The binder covers a patch of bacterial probable monothiol glutaredoxin 2 where a loop presents a tryptophan and a proline, beside a strand and a helix bearing acidic and nonpolar side chains.

Target sequence: MGILSRIKRRLPIVGGDREPRPSEAWTPPTSTRATSPAAEPPPPPPPPRTADEVRSEIEEDVKNHPIVLYMKGSERAPQCGFSAAVVDMLQQLAVPFETRDVIADPVLRQVIKDYSDWPTLPQLYLGGEFVGGCDIVREMHEQGELKKAVEGALQGA

Starting minibinder, 85 residues: SREARLLRRLKALTSLANRLIEAKIDEEGEGSPAVRALHKALFSIHQAIKHLEAATDGEVEEIKRRLRAQVNGSHAELAAELDRI

Backbone model:
């Protein structure tokens, strides 16, 4: 009753499946199915944004996302050590978070400081509330309070 | 009211702390111990404002006492302005 040889014969057939598929058998989807709900394009950004308009954008941003980090650079390429440190701490907690690069948006860089009454970047927002910059967030992290706060913000989402 | 006047003065104190942080960054760099101390003081002022906005009359003096202890040693001008509040 040696059925095991049948199984091994099936495994050696792998070589027959290694024939390369013609590269032309697959084309990138040229999707005419892009009839998504976004068929109507969003309105173009207004001409030069005012401080009041940017404040409203920040308010909606922090309200609509449980965890938002305003920072110098991007999550993948932080442009200052303080911003990099907060990214690292949030990544250690393995939670989803949004980042906003103030180097890419000088109007945002000024307005976010006025919005929070806090003069430096990065700035962390949890559940729509300003929490602090790198020094404060690091202290919270060392005390275990950051983990609790981000989990609370995600649960209230 | 007393709470409303204190709130306005604490908001003025945040403006002073912001200016002191920026000046100290220009003098010593963003990573200096003085900037870190001022960041902690500014955070304490933010917390005091938040608590005051939720406070009953009996809590105002305790908020002021805690804030004074928390900003002690951060910057002489900030401490002097807090003493006037």
């Amino acid at each position: 009753m040696g059925i095991l040889s049948r199984i091994k014969r099936r495994l050696p057939i792998v070589g027959g499946d290694r024939e390369p598929r013609p590269s032309e058998a697959w084309t990138p989807p040229t999707s005419t199915r892009a009839t998504s709900p976004a068929a109507e394009p969003p309105p173009p950004p207004p001409p030069p944004r005012t401080a009041d308009e940017v404040r409203s954008e920040i308010e909606e941003d922090v309200k609509n996302h449980p965890i938002v980090l305003y920072m110098k650079g991007s999550e993948r390429a932080p442009q200052c050590g303080f911003s990099a440190a907060v990214v690292d701490m949030l990544q250690q907690l393995a939670v989803p978070f949004e980042t906003r690069d103030v180097i890419a948006d000088p109007v945002l860089r000024q307005v976010i400081k006025d919005y929070s009454d806090w003069p430096t970047l990065p700035q962390l927002y949890l559940g729509g509330e300003f929490v602090g910059g790198c020094d404060i967030v690091r202290e919270m992290h060392e005390q275990g309070e950051l983990k609790k706060a981000v989990e609370g913000a995600l649960q209230g989402a | 009211s007393r709470e409303a006047r204190l709130l306005r003065r604490l908001k003025a104190l945040t403006s002073l702390a912001n200016r002191l942080i920026e000046a100290k960054i220009d003098e010593e760099g963003e990573g200096s111990p003085a900037v870190r101390a001022l960041h902690k003081a500014l955070f304490s002022i933010h917390q005091a404002i938040k608590h005051l906005e939720a406070a009953t009359d009996g809590e105002v003096e305790e908020i002021k006492r805690r804030l004074r202890a928390q900003v002690n040693g951060s910057h002489a001008e900030l401490a002097a302005e807090l003493d006037r509040i």

The binder's first helix rests N18, I21 and E22 against target P119, while its second gathers H39, L42, F43 and H46 around target W118. Binder N18 and H46 hydrogen-bond to the backbone of target D117, and binder E30 and K50 form salt bridges with target K72 and E129, respectively.

All structures and binding outcomes here are computed predictions, not measurements. Each candidate mutates the best design so far, initially the starting sequence.

## Candidate 1

The verdict on I21F with E30Y is a greatly impaired binder, by prediction. Originally, I21 touches target P119, while E30 pairs with target K72 and leans on F82. The variant cannot be placed reliably, so added bulk and lost charge are only suspects.

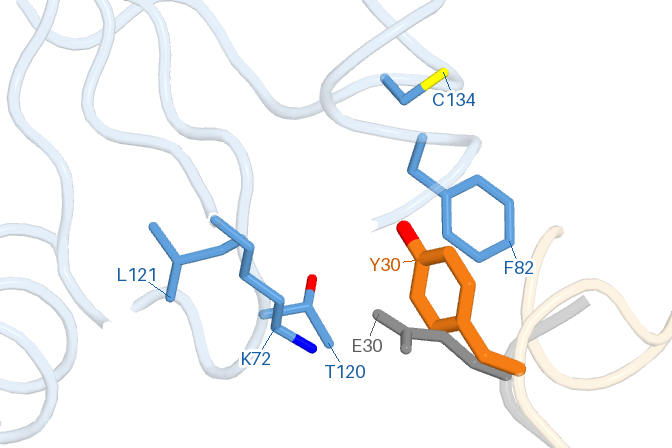
E30Y overlaid on the earlier pose near target K72 and F82, with the old side chain gray, the new one orange and target residues blue. Throughout, dashed lines are the polar contacts of just the one model drawn; the text goes by what most predictions agree on, which may be fewer bonds.

## Candidate 2

As a variant of the starting design, R36I with H39Q is a much weaker predicted binder. Isoleucine still touches target D135 but cannot complement its charge. Glutamine keeps histidine's contact with target W118 and hydrogen bond to T120, but loses the bond to D135. Binder H46 also leaves target F130.

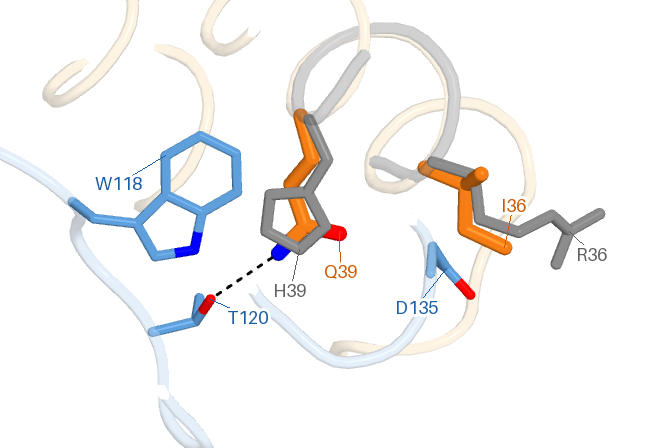
R36I and H39Q beside target W118, T120 and D135.

## Candidate 3

With I21H and E30M, predicted binding deteriorates sharply, and no dependable pose emerges. Histidine is more polar than the isoleucine lying against target P119, and methionine cannot form a salt bridge with target K72. Either could matter.

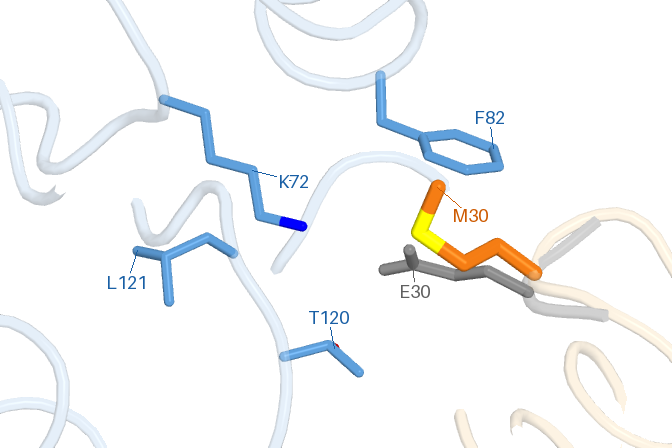
E30M overlaid on the earlier pose near target K72 and F82.

## Candidate 4

For I21Y with R36K, the computed verdict is severe impairment. Lysine preserves the positive charge near target D135, though not arginine's shape, and tyrosine may be too large beside target P119. The placement is too uncertain to tell.

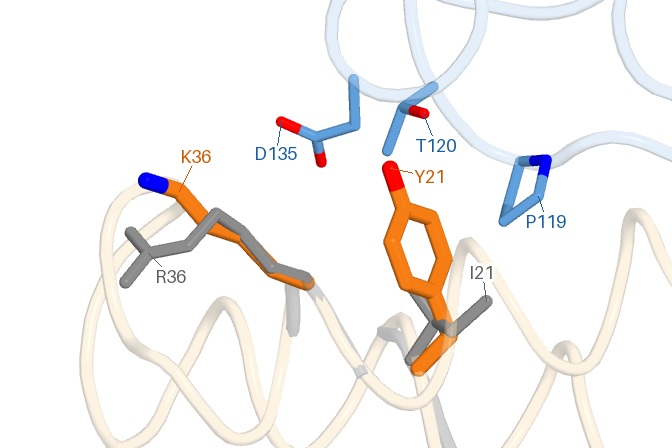
I21Y and R36K overlaid on the earlier pose near target P119 and D135.

## Candidate 5

E22D with L42Q makes a far weaker binder in the prediction, without a trustworthy pose. The shorter aspartate may not reach target P119, and glutamine puts a polar amide where leucine offers target W118 a nonpolar surface.

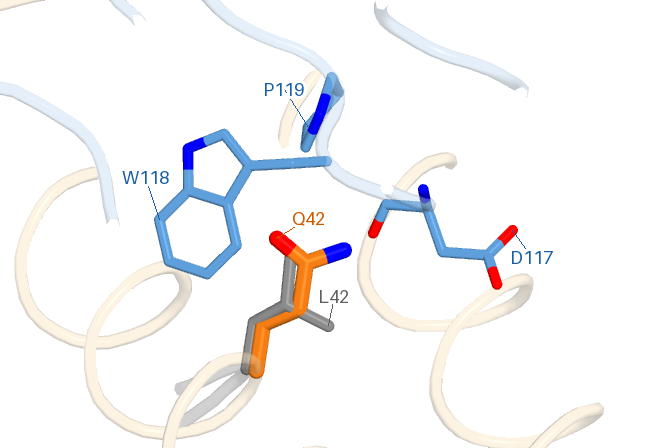
L42Q overlaid on the earlier pose near target W118 and P119.

## Candidate 6

With N18W and E30W, binding is expected to fall steeply. The new contacts are unresolved, but large rings replace both the amide that bonds to target D117's backbone and the carboxylate that pairs with target K72.

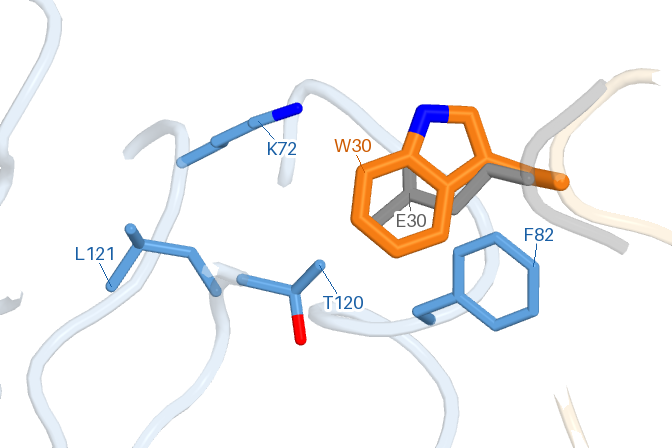
E30W overlaid on the earlier pose near target K72 and F82.

## Candidate 7

H39G with L42M yields a badly impaired predicted binder, with no settled placement. Glycine removes the side chain that hydrogen-bonds to target T120 and D135, and tends to destabilize helices. Methionine's own effect beside target W118 cannot be separated out.

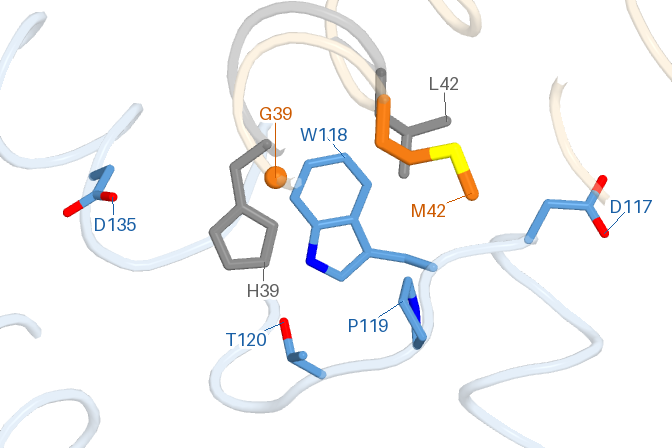
H39G and L42M with target W118, T120 and D135.

## Candidate 8

As a variant of the starting design, R36I with L42F is predicted to bind much more weakly. A positive charge disappears near target D135, and phenylalanine might crowd target W118 where leucine fits, though no reliable structure confirms this.

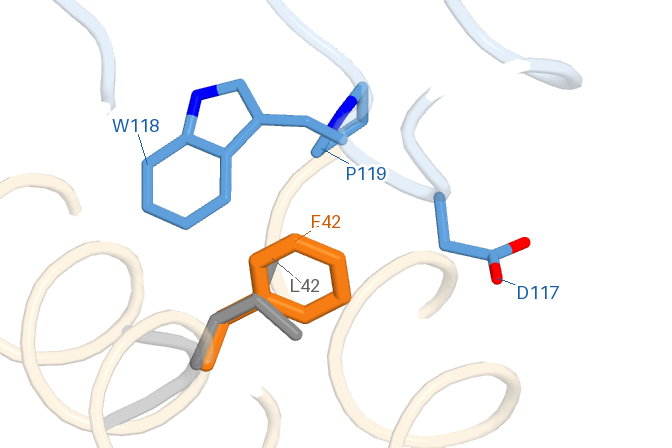
L42F overlaid on the earlier pose near target W118 and P119.

## Candidate 9

For E30K with L42E, modelled binding deteriorates greatly. The pose is uncertain, but lysine would face a like charge in target K72, and burying glutamate against target W118 would mean stripping water from a charged group.

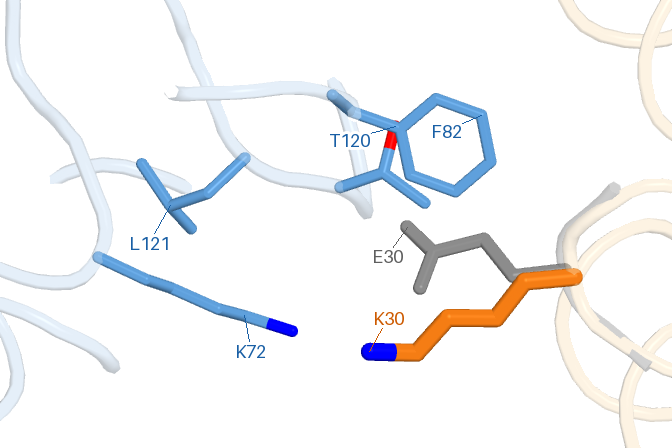
E30K overlaid on the earlier pose near target K72 and F82.

## Candidate 10

The prediction for E30I with R36F is heavy impairment. I30 touches target F82 and T120 but loses the salt bridge to K72, while F36 still meets target D135. Binder H46 loses target F130. Nonpolar contact seems a poor substitute for these charges.

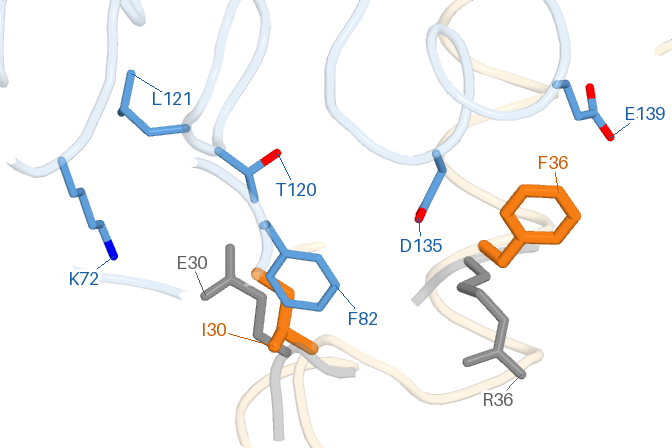
E30I and R36F with target K72, F82, T120 and D135.

## Candidate 11

K40F with L78F is a stronger predicted binder and becomes the best design so far. Where lysine only grazes target I136 and E139, F40 lies against both and against D135. Binder R36 also gains salt bridges to target D135 and E139. Position 78, in the fourth helix, makes no lasting target contact before or after. The ring at 40 is therefore the likelier cause, although neither mutation is tested alone.

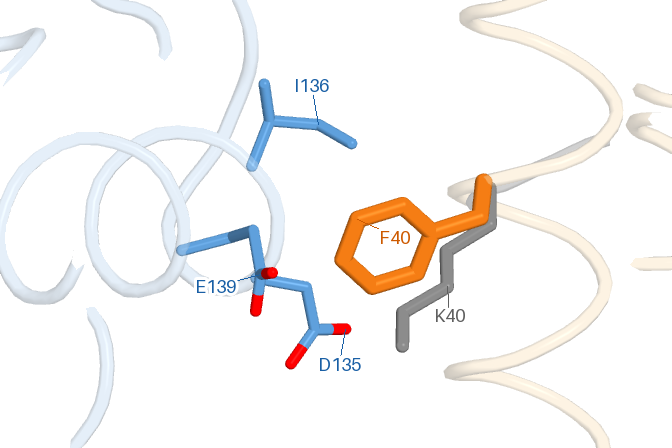
K40F beside target D135, I136 and E139.

## Candidate 12

With R36M and H39F added to this new design, predicted binding drops sharply. Both residues still touch the target, but R36's salt bridges and H39's hydrogen bonds vanish, and binder F40 loses target D135. Filling the space apparently cannot replace polar pairing.

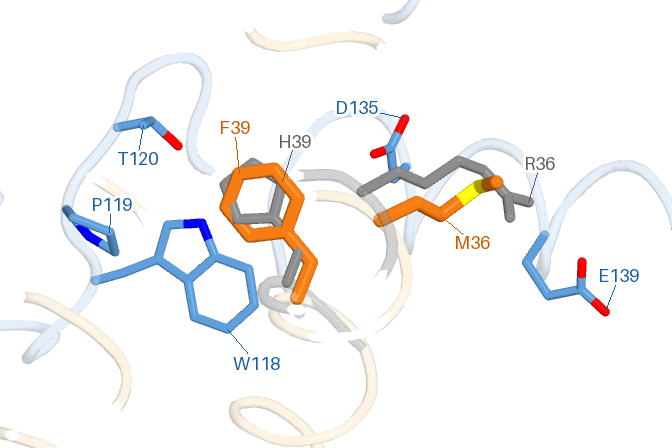
R36M and H39F with target W118, T120, D135 and E139.

## Candidate 13

For E22K with H46N, the computed verdict is an impaired binder. K22 makes fuller contact with target P119. However, N46 merely brushes target W118, giving up histidine's hydrogen bond to D117 and its packing against D117 and F130. Asparagine may be too short.

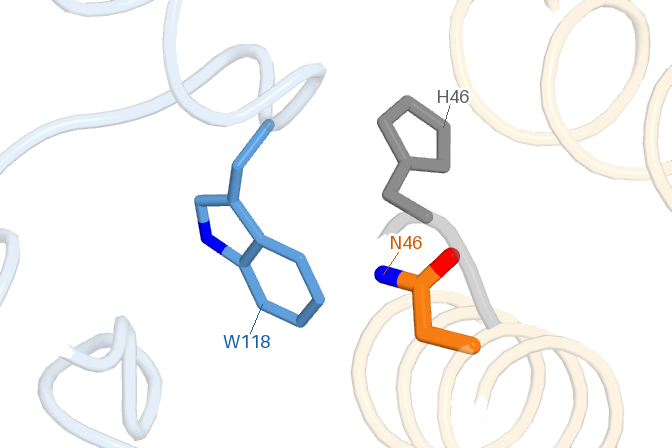
H46N near target W118, with the old binder overlaid on the new pose.

## Candidate 14

As a variant of the best design so far, F40D with F43H is a far weaker predicted binder, with no clear pose. Aspartate would face the target's acidic D135 and E139, inviting repulsion, while histidine offers target W118 and I136 a more polar ring.

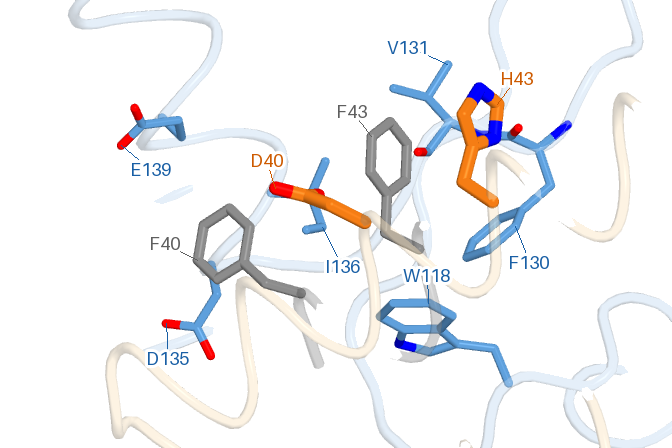
F40D and F43H overlaid on the earlier pose near target W118, D135, I136 and E139.

## Candidate 15

With D26E and A48R, predicted binding improves, and both mutations carry forward. Neither position touches the target consistently, before or after, so contacts do not explain the gain. Glutamate generally suits helices better than aspartate, which is one possible contribution.

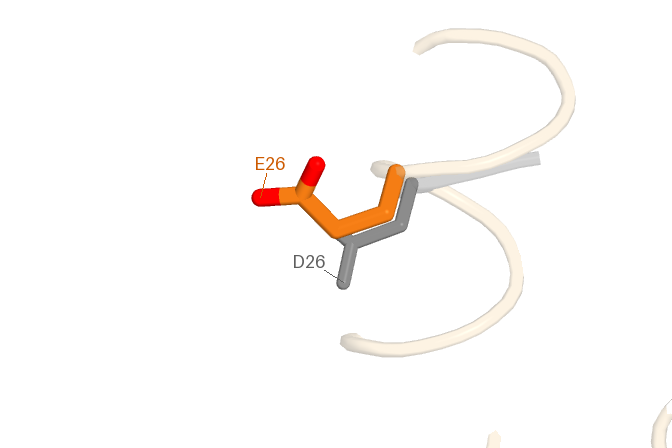
D26E, with no target residue close enough to draw.

## Candidate 16

H39Q with F40A gives an impaired binder in the prediction. Glutamine again keeps the hydrogen bond to target T120 but not D135. Alanine gives up the ring's contacts with target D135, I136 and E139, and binder R36 also slips off D135, suggesting a looser hold on that helix.

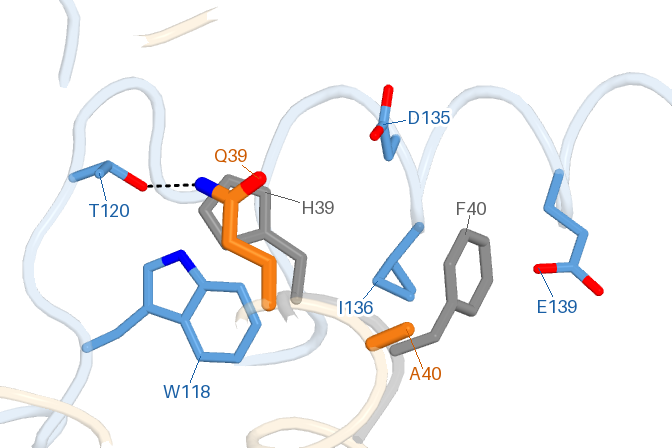
H39Q and F40A with target T120, D135, I136 and E139.

## Candidate 17

I21D with E30L is expected to be a much weaker binder. Contacts with target P119 and F82 survive, but the salt bridge to target K72 goes, and a charge now meets the nonpolar proline. Binder L42 gains target P119, while binder E22 loses it and H39 separates from target T120.

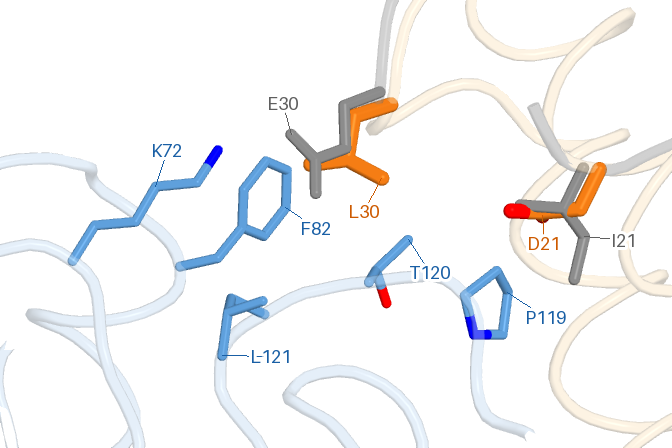
I21D and E30L with target K72, F82, P119 and T120.

## Candidate 18

For G31I with R36L, computed binding deteriorates greatly. I31 presses against target F82, which glycine hardly reaches, L36 retains target D135, and binder L42 gains target P119. These contacts do not explain the loss. The binder may need glycine's flexibility in its loop, or arginine's charge.

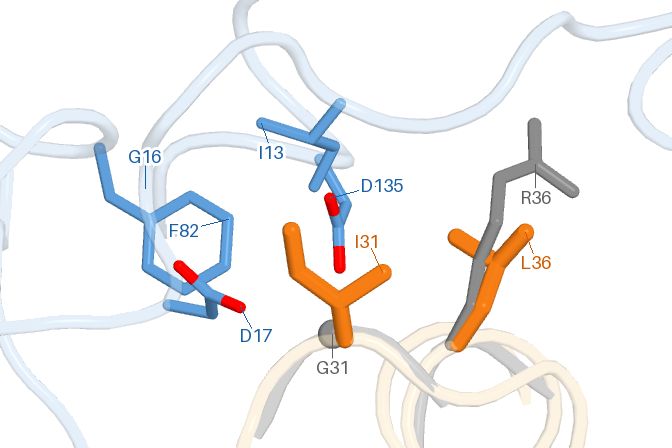
G31I and R36L near target F82 and D135, with the old binder overlaid on the new pose.

## What this target wants

The best design overall is candidate 15, carrying D26E, K40F, A48R and L78F. It is predicted to bind far better than the start, with a confidently modelled interface.

Final sequence: SREARLLRRLKALTSLANRLIEAKIEEEGEGSPAVRALHFALFSIHQRIKHLEAATDGEVEEIKRRLRAQVNGSHAEFAAELDRI

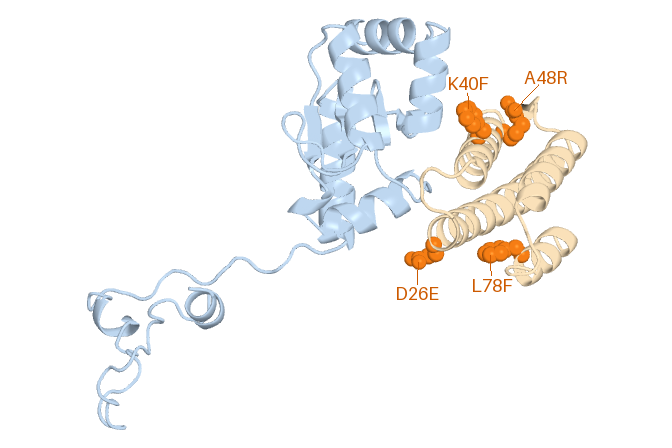
The final complex, with the target pale blue, the binder pale orange and side chains that differ from the start as orange spheres.

The predictions favor nonpolar side chains at the center: binder I21 against target P119, binder L42 and F43 against target W118, and binder F40 across the target helix at I136. Around them, they favor specific polar partners: binder N18 and H46 for target D117's backbone, binder H39 for target T120 and D135, an acidic binder E30 for target K72, and a basic binder R36 near target D135. The salt bridge from binder K50 to target E129 remains, but is untested.

Because every candidate pairs mutations, these individual preferences are inferences. Together, the predictions argue against trading those polar partners for hydrophobic bulk, putting charges against target W118 or P119, and placing a tiny or acidic side chain at binder position 40.